Side-chain replacements in a minibinder against a Bacillaceae DUF1934 protein

The site on this DUF1934 domain-containing protein from Bacillaceae poses a problem of mixed chemistry. Its strands and loops present aromatic and aliphatic side chains among charged ones, so a binder must cover nonpolar surface while leaving polar groups with partners or access to water. All structures here are computed, and every statement about binding is a prediction drawn from the modeled interface rather than a measurement.

Target sequence: MCSQPVEQVPVKIKVKTDIRDGSSKDTFELTAFGQYYKKENARFLQYNEEMEEGTVKTIIKISDQDGLILRSGAVKMRLPFQMNKKLRGSYDTPYGVFETATLTKRLDHQFDEQTDIGSIDLLYEMSIQGANSGTYHLVITFQKEEEK

Starting minibinder, 70 residues: ELSLVERLRLLLRHVSRKVKDKGPLAKAAIELGNAILDAIENGEYDEDDEDTKELIEYVIIKLAKYEIFQ

Here is the predicted structure of the unmutated complex.
């Protein structure tokens, strides 16, 4: 009797985040190596980030109608996403505990089942402790790493 | 556990290391945070005053958004 775990595909991940607050915009880019997998009716992307306080593991869960970003390790974060709904989240850090709210304006995703290449386009308004903290535009692309 | 001033000081150090070459929003928040700390150290602001606490909390929130990303 053979029971197989969910297959995780090694991927190269590019994350671009724009934070817009009024007329000003900050852009952040990250290249990471991680894992992609499908489980039930959702797709998962996970990778590690190195922060001065230690390693942070990020898991991004995307289903047809919903998204979720979880971060753990040196910080603990839960950001839920659902189109046109303001959802509460949390962000626990060594420097403080923050209540968040996300109002999702776009949650587009494309996954190529043959090549394990995909993209996520997430646009949301962020509030921290009840204060509008800007509009976040998160674009993630990933592609299967091939060896040989 | 950590006072508001201590949290601001630690967060400023953290964000300054990560964001010093990034964008104008982060730079402005760091400058404001440092100015508040200087004013408290110089005795111009009282850290126990409610208006000062509100200002510190405002800056902490402005800096916290950069903690969400590297």
């Amino acid at each position: 009797m053979c029971s197989q775990p969910v297959e995780q595909v090694p991927v190269k991940i590019k994350v671009k985040t724009d934070i817009r607050d009024g007329s000003s915009k900050d852009t952040f880019e990250l290249t990471a190596f991680g894992q992609y997998y499908k489980k039930e009716n959702a797709r998962f992307l996970q990778y590690n980030e190195e922060m001065e306080e230690g390693t942070v593991k990020t898991i991004i869960k995307i289903s047809d109608q919903d998204g979720l970003i979880l971060r753990s390790g040196a910080v603990k974060m839960r950001l839920p996403f659902q189109m046109n709904k303001k959802l509460r989240g949390s962000y626990d850090t060594p420097y403080g505990v923050f209540e968040t709210a996300t109002l999702t304006k776009r949650l587009d995703h494309q996954f190529d089942e043959q090549t394990d290449i995909g993209s996520i386009d997430l646009l949301y308004e962020m509030s921290i402790q009840g204060a509008n903290s800007g509009t976040y535009h998160l674009v993630i692309t990933f592609q299967k790493e091939e060896e040989k | 556990e950590l006072s508001l001033v201590e949290r601001l000081r630690l967060l400023l150090r953290h964000v300054s290391r990560k964001v010093k070459d990034k964008g104008p929003l982060a730079k402005a928040a760091i400058e404001l945070g440092n100015a508040i700390l200087d004013a408290i150290e110089n005795g111009e602001y009282d850290e126990d005053d409610e208006d000062t606490k509100e200002l510190i909390e405002y800056v902490i929130i402005k800096l916290a958004k950069y903690e969400i990303f590297q």

Initially, binder helix 1 lies against target loop residues E52, E53 and Y95, helix 2 meets target D21, S24 and D26, and helix 3 crosses target Y91, F98 and I128. Each variant is made from and compared with the parent, the best design at that point. All replacements are in the binder.

The variant L10E/F69W is predicted to bind about as tightly as the starting design, which remains the parent. Glutamate at position 10 still rests against target Y95, and tryptophan in the C-terminal loop meets target T17, Y136 and L138, as phenylalanine does. The larger ring finds no new partner.

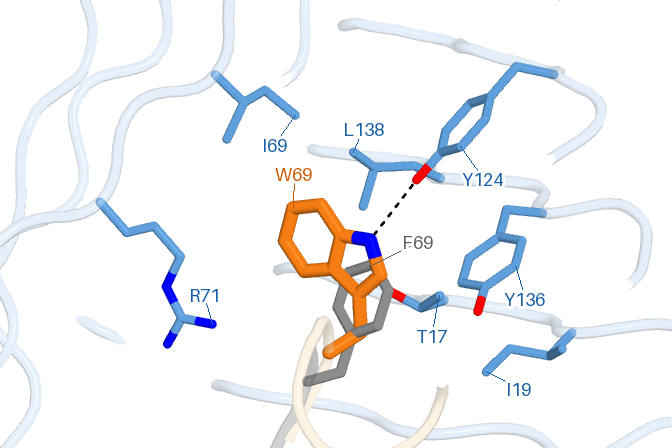
F69W among target T17, Y136 and L138, with the old side chain gray, the new one orange and target residues blue. These views use one predicted model apiece and draw its polar contacts as dashes; only those that persist from model to model count as bonds in the text.

I68M leaves computed binding essentially unchanged and is not kept. Methionine at the end of helix 3 covers target Y91, M126 and I128, as isoleucine does, although a backbone hydrogen bond to target R71 disappears. The two nonpolar side chains appear interchangeable here.

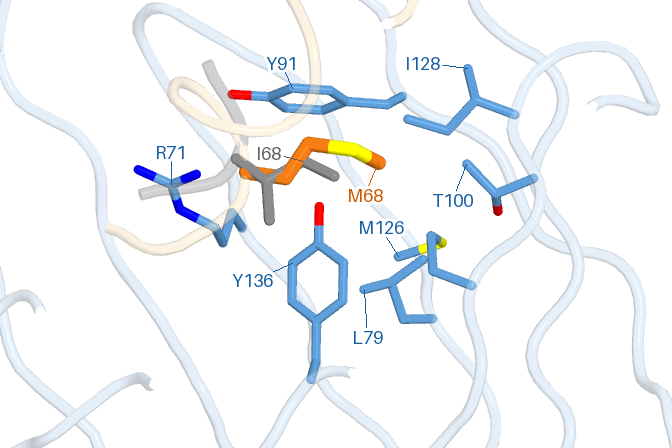
I68M with target R71, Y91, M126 and I128.

L2N is expected to have little effect on affinity, and the parent stands. Both leucine and asparagine only graze target P94 from the N-terminal loop, which probably leaves this position little influence.

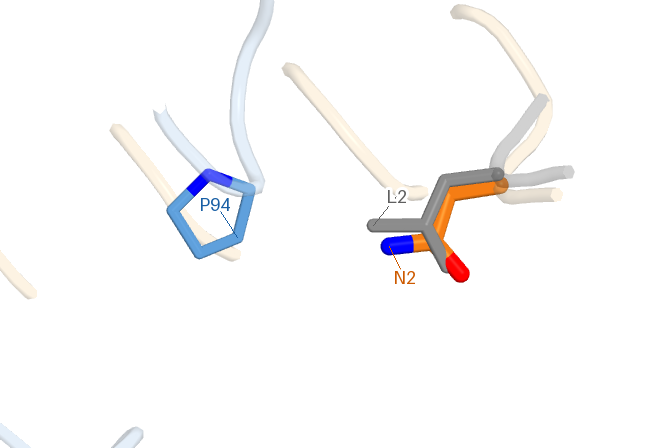
L2N near target P94, with the old binder superimposed on the new pose.

With H14N, computed binding holds level, so histidine stays. The histidine in helix 1 hydrogen-bonds to target E53 and Y95 and lies against the latter, whereas the shorter asparagine scarcely reaches either. These bonds may yield little net benefit because water competes for the same groups.

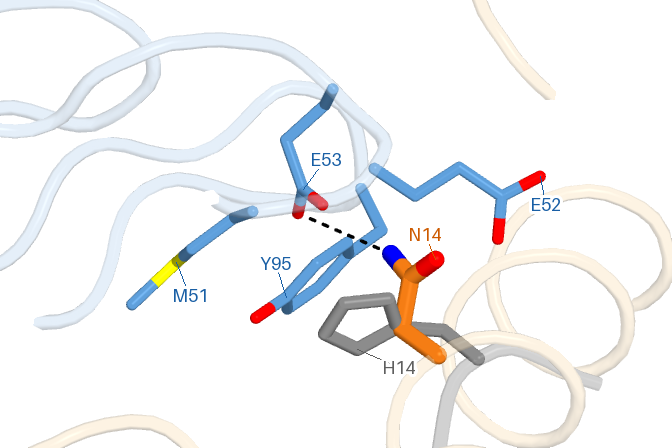
H14N with target M51, E52, E53 and Y95.

A64I is predicted to improve binding and becomes the parent. Alanine in helix 3 touches only target F98, while isoleucine also reaches target Y91 and I128. The branched hydrocarbon probably fills space that a methyl group leaves open between these hydrophobic side chains.

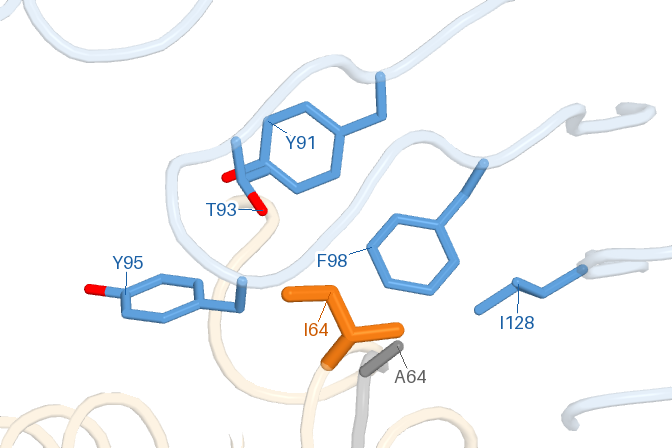
A64I among target Y91, F98 and I128.

L11I/V19T is expected neither to enhance nor to reduce affinity, and is set aside. Isoleucine preserves the contact of binder L11 with target Y95, but threonine gives up that of binder V19 with target F28. This loop contact appears dispensable.

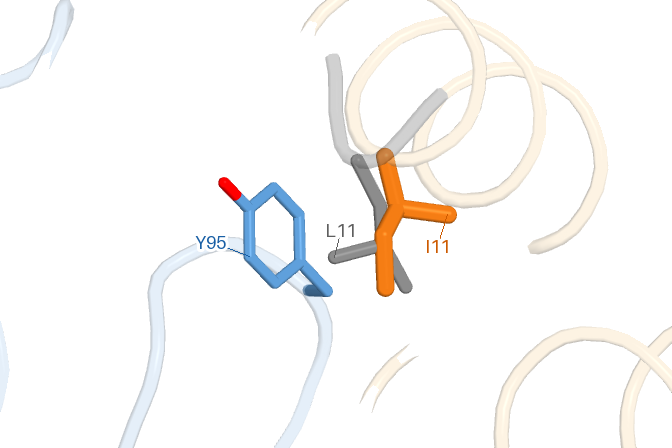
L11I beside target Y95.

I68Y is predicted to bind much like the parent and is not adopted. Isoleucine contacts target M77, Y91 and M126; tyrosine instead lies against target M51, E53, V75 and Y95 and hydrogen-bonds to E53. Meanwhile, binder I64 loses target I128, and binder Y66 loses its packing against target D26 and F28. Gains and losses may cancel.

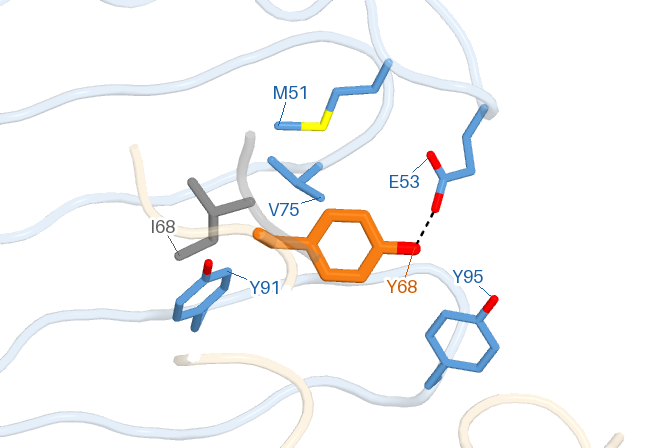
I68Y with target M51, E53, V75 and Y95, the old binder overlaid on the new pose.

For Y66Q/I68A, computed binding is about the same, and the parent is retained. Glutamine exchanges the tyrosine's packing against target I19, D26 and F28 for a hydrogen bond to D26. Alanine loses target M77 and M126 but keeps Y91, and its backbone bonds to target R71 and Y91. The added polar contacts may offset the smaller buried surface.

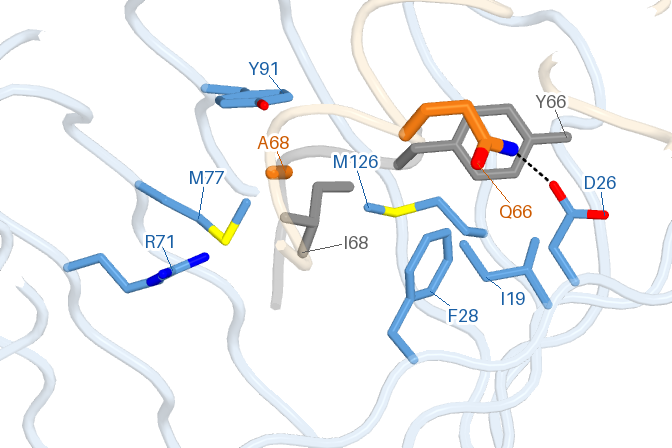
Y66Q and I68A with target D26, F28, R71 and Y91.

R13Y makes no appreciable difference to predicted affinity and is dropped. Arginine in helix 1 forms a salt bridge with target E52, which tyrosine merely brushes. This ion pair seems to contribute little, as is common for charges that remain near water.

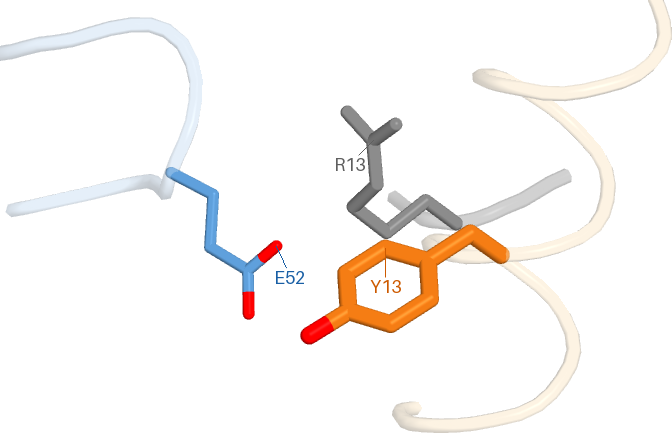
R13Y beside target E52.

I64W/F69I is predicted to destabilize the complex and is not kept. Tryptophan retains the partners of binder I64 and adds target T93. At binder position 69, contacts move from target I69, Y124 and L138 to target T17, I19 and F28, and binder L11 parts from target Y95. The indole may be too bulky, or the lost phenyl ring may matter; the pair does not separate these causes.

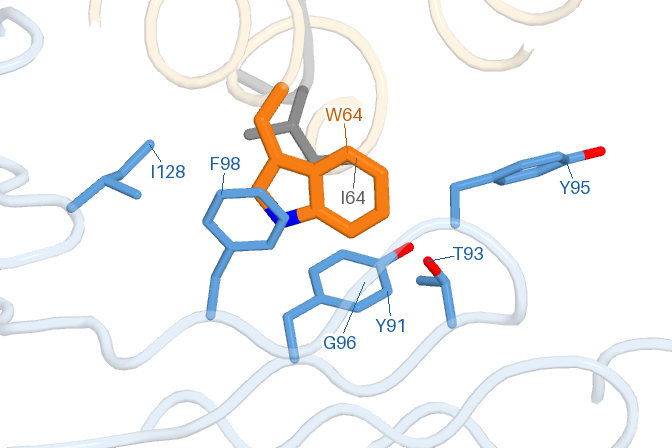
I64W among target Y91, T93, F98 and I128.

E67V is expected to leave affinity where it is, so glutamate remains. Binder E67 forms a salt bridge with target R71 and a hydrogen bond with target Y91, whereas valine only skims target Y91 and Y95. Backbone bonding to target D26 also passes from binder L25 and A26 to G23. The contacts do not explain why these losses cost so little.

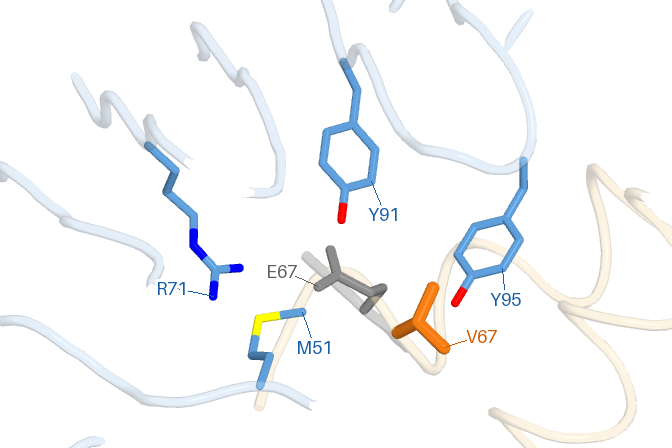
E67V with target M51, R71, Y91 and Y95.

Computed binding goes up with P24Y, which joins A64I in the parent. Proline, early in helix 2, has only glancing contact with target K25 and D26, while tyrosine bonds to D26 through its backbone. Binder L25 loses contact with target D21. Replacing proline frees an amide hydrogen and relaxes the main chain, so the gain may owe more to the backbone than to the aromatic ring.

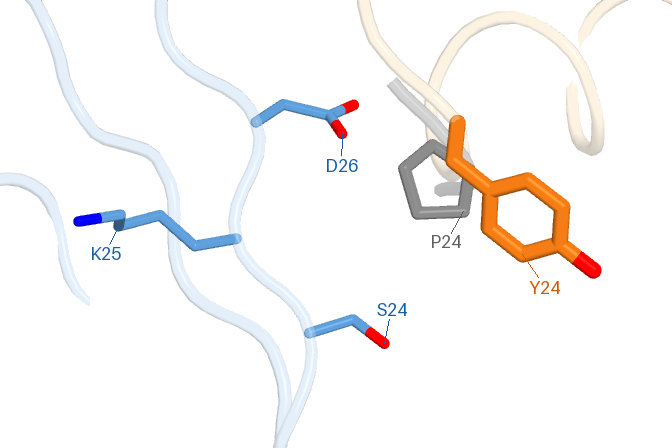
P24Y beside target S24, K25 and D26.

L25I is predicted to bind more weakly, and leucine is retained. Isoleucine keeps target S24 and picks up D21 but loses target D26, to which the backbones of binder residues 24, 25 and 26 all cease to bond. Branching next to the main chain probably disturbs the fit of this helical turn, even though the two side chains are isomers.

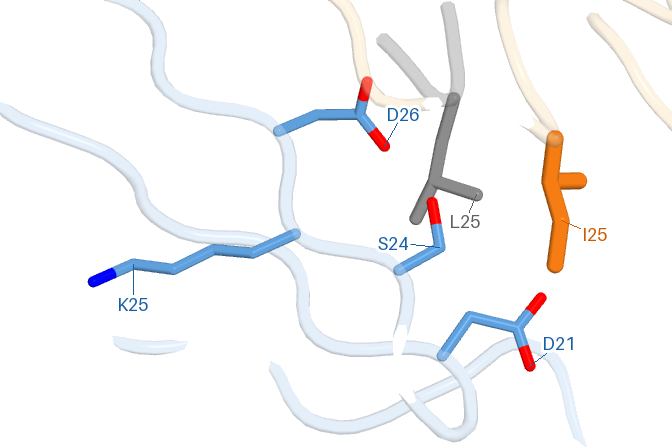
L25I with target D21, S24, K25 and D26.

K65N/E67W is expected to reduce affinity and is discarded. Asparagine contacts target Y136 but lacks the lysine's salt bridge to target D21 and its bond to the target S133 backbone. Tryptophan trades target R71 and Y91 for a broad patch including target M51, E53, V75 and Y95. Since E67V is tolerated, loss of the lysine is a plausible cause, although a penalty from tryptophan cannot be excluded.

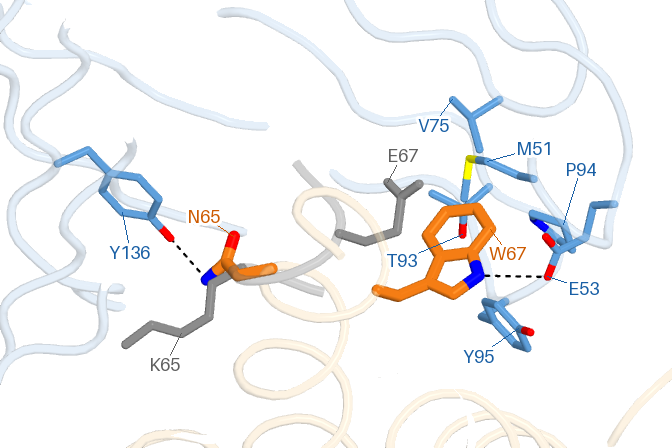
K65N and E67W with target M51, E53, Y95 and Y136.

V19Y/I64F is predicted to impair binding severely, leaving the parent in place. Tyrosine keeps the valine's contact with target F28, and phenylalanine adds target T93 to the partners of isoleucine. Binder E67 loses its salt bridge to target R71 and hydrogen bond to target Y91. Together with the I64W variant, this suggests that aromatic rings crowd position 64, though neither ring is tested alone.

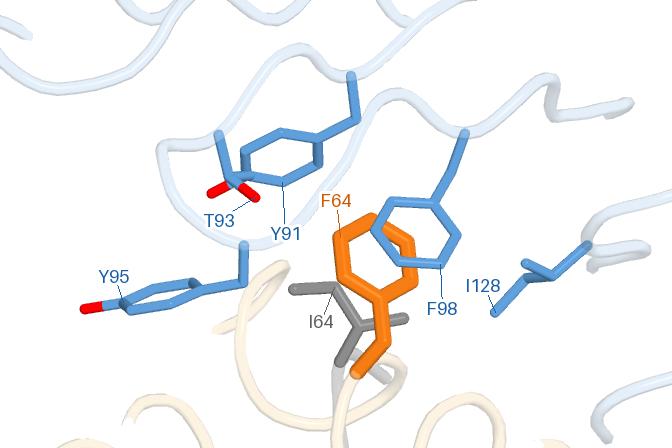
I64F among target Y91, T93, F98 and I128.

With L10I/Y24Q, computed binding goes down, and neither replacement is carried forward. Isoleucine still meets target Y95, but position 24 loses its backbone bond to target D26, and binder H14 leaves target M51 while bonding to target E53. Weaker anchoring at D26 may be responsible. Glutamine also has a backbone amide hydrogen, so removing proline evidently does not guarantee that bond.

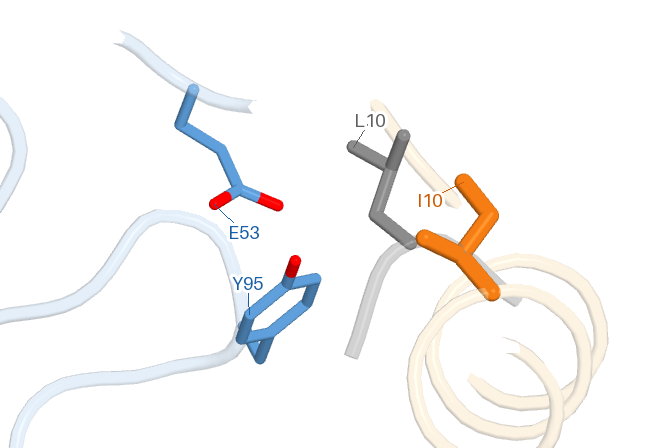
L10I near target E53 and Y95.

I61A/I68M is predicted to bind far more tightly and becomes the parent. Binder I61 lies against target F98, I128 and Q129, whereas alanine sits against target A131 and S133 and forms a backbone bond to S133. Methionine keeps target R71, M77 and Y91 but not M126. The binder shifts, and its R7 leaves target Y95 for G96, F98 and a hydrogen bond to the V97 backbone. Binder L11 and R13 lose target Y95 and E52, respectively. The smaller residue at 61 may permit this new seating, but I68M was neutral alone only in an earlier parent, so the replacements may act together.

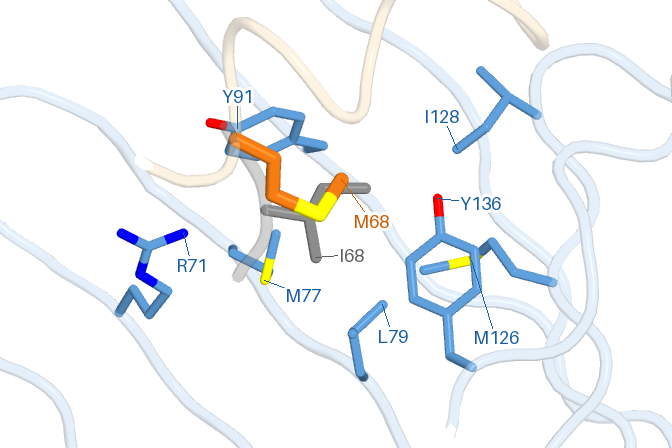
I68M with target R71, M77, Y91 and M126.

K18R/Y24P is predicted to leave the complex about as stable and is not adopted. Arginine forms a salt bridge with target E52, which lysine hardly reaches. Neither tyrosine nor proline at 24 holds a steady target contact, suggesting that this position matters less in the shifted pose.

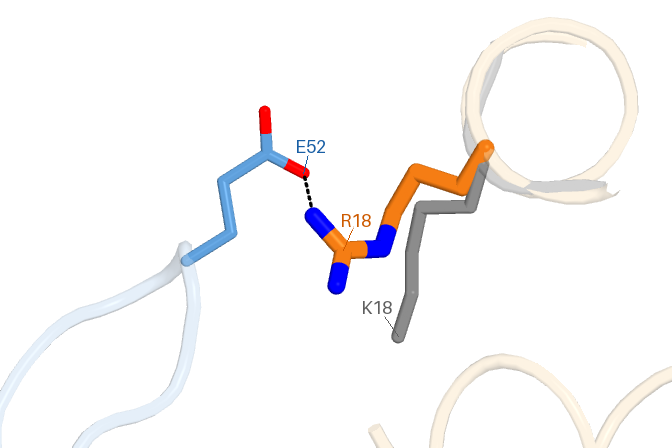
K18R beside target E52.

L10A/Y66F is expected to reduce affinity sharply and is rejected. Alanine still touches target Y95, with less surface to offer than leucine. Phenylalanine keeps the ring contacts with target D26 and F28 but lacks the hydroxyl, and the hydrogen bond to D26 is lost. A role for that bond fits the tolerated Y66Q variant, which makes one, but the truncation at position 10 may also contribute.

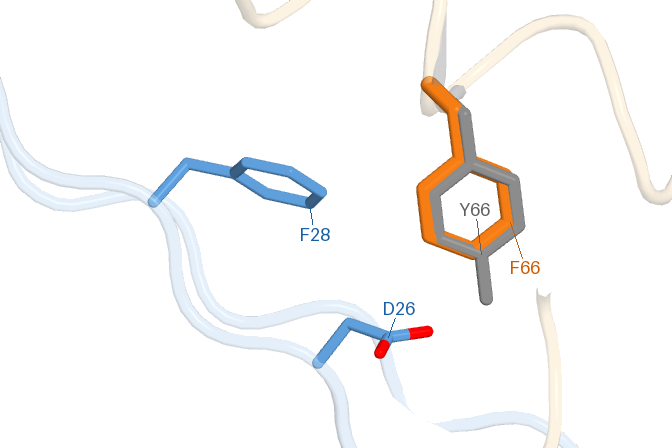
Y66F with target D26 and F28.

The best design overall carries P24Y/I61A/A64I/I68M. It is predicted to bind far more tightly than the starting design, and its interface is modeled with confidence.

Final sequence: ELSLVERLRLLLRHVSRKVKDKGYLAKAAIELGNAILDAIENGEYDEDDEDTKELIEYVIAKLIKYEMFQ

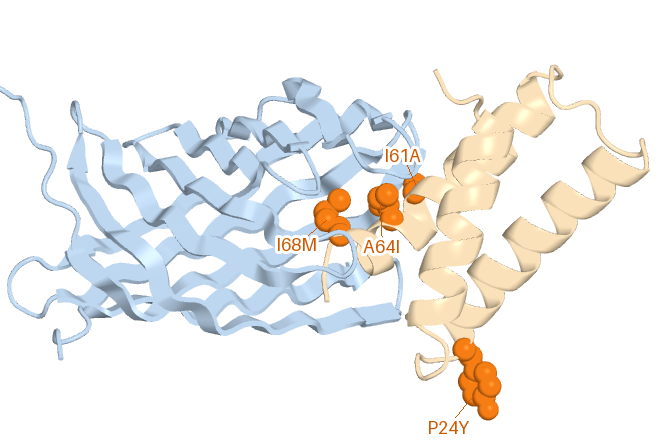
The final complex, with the target pale blue, the binder pale orange and side chains that differ from the start as orange spheres.

The predictions favor an interface carried mainly by binder helix 3, with side chains sized to fit. Position 64 suits a medium aliphatic residue, isoleucine, between target Y91, F98 and I128. A small alanine at 61 near target A131 and S133 is favored in combination with methionine at 68, an otherwise tolerant position. Beside this core, target D21 and D26 are met by positive charges and hydrogen-bond donors from binder K62, K65 and Y66, while binder F69 covers target I19, F28 and Y136. In helix 1, binder R7 and L10 rest against target F98 and Y95, respectively.

The predictions disfavor isoleucine at binder position 25 and, in the earlier pose, loss of backbone bonding to target D26. On the evidence of paired replacements only, they also argue against aromatic residues at 64, removal of the charge at 65 and loss of the donor at 66. Adding or removing salt bridges to target E52 changes little, and a large side chain that reaches more of the target does not reliably raise computed binding.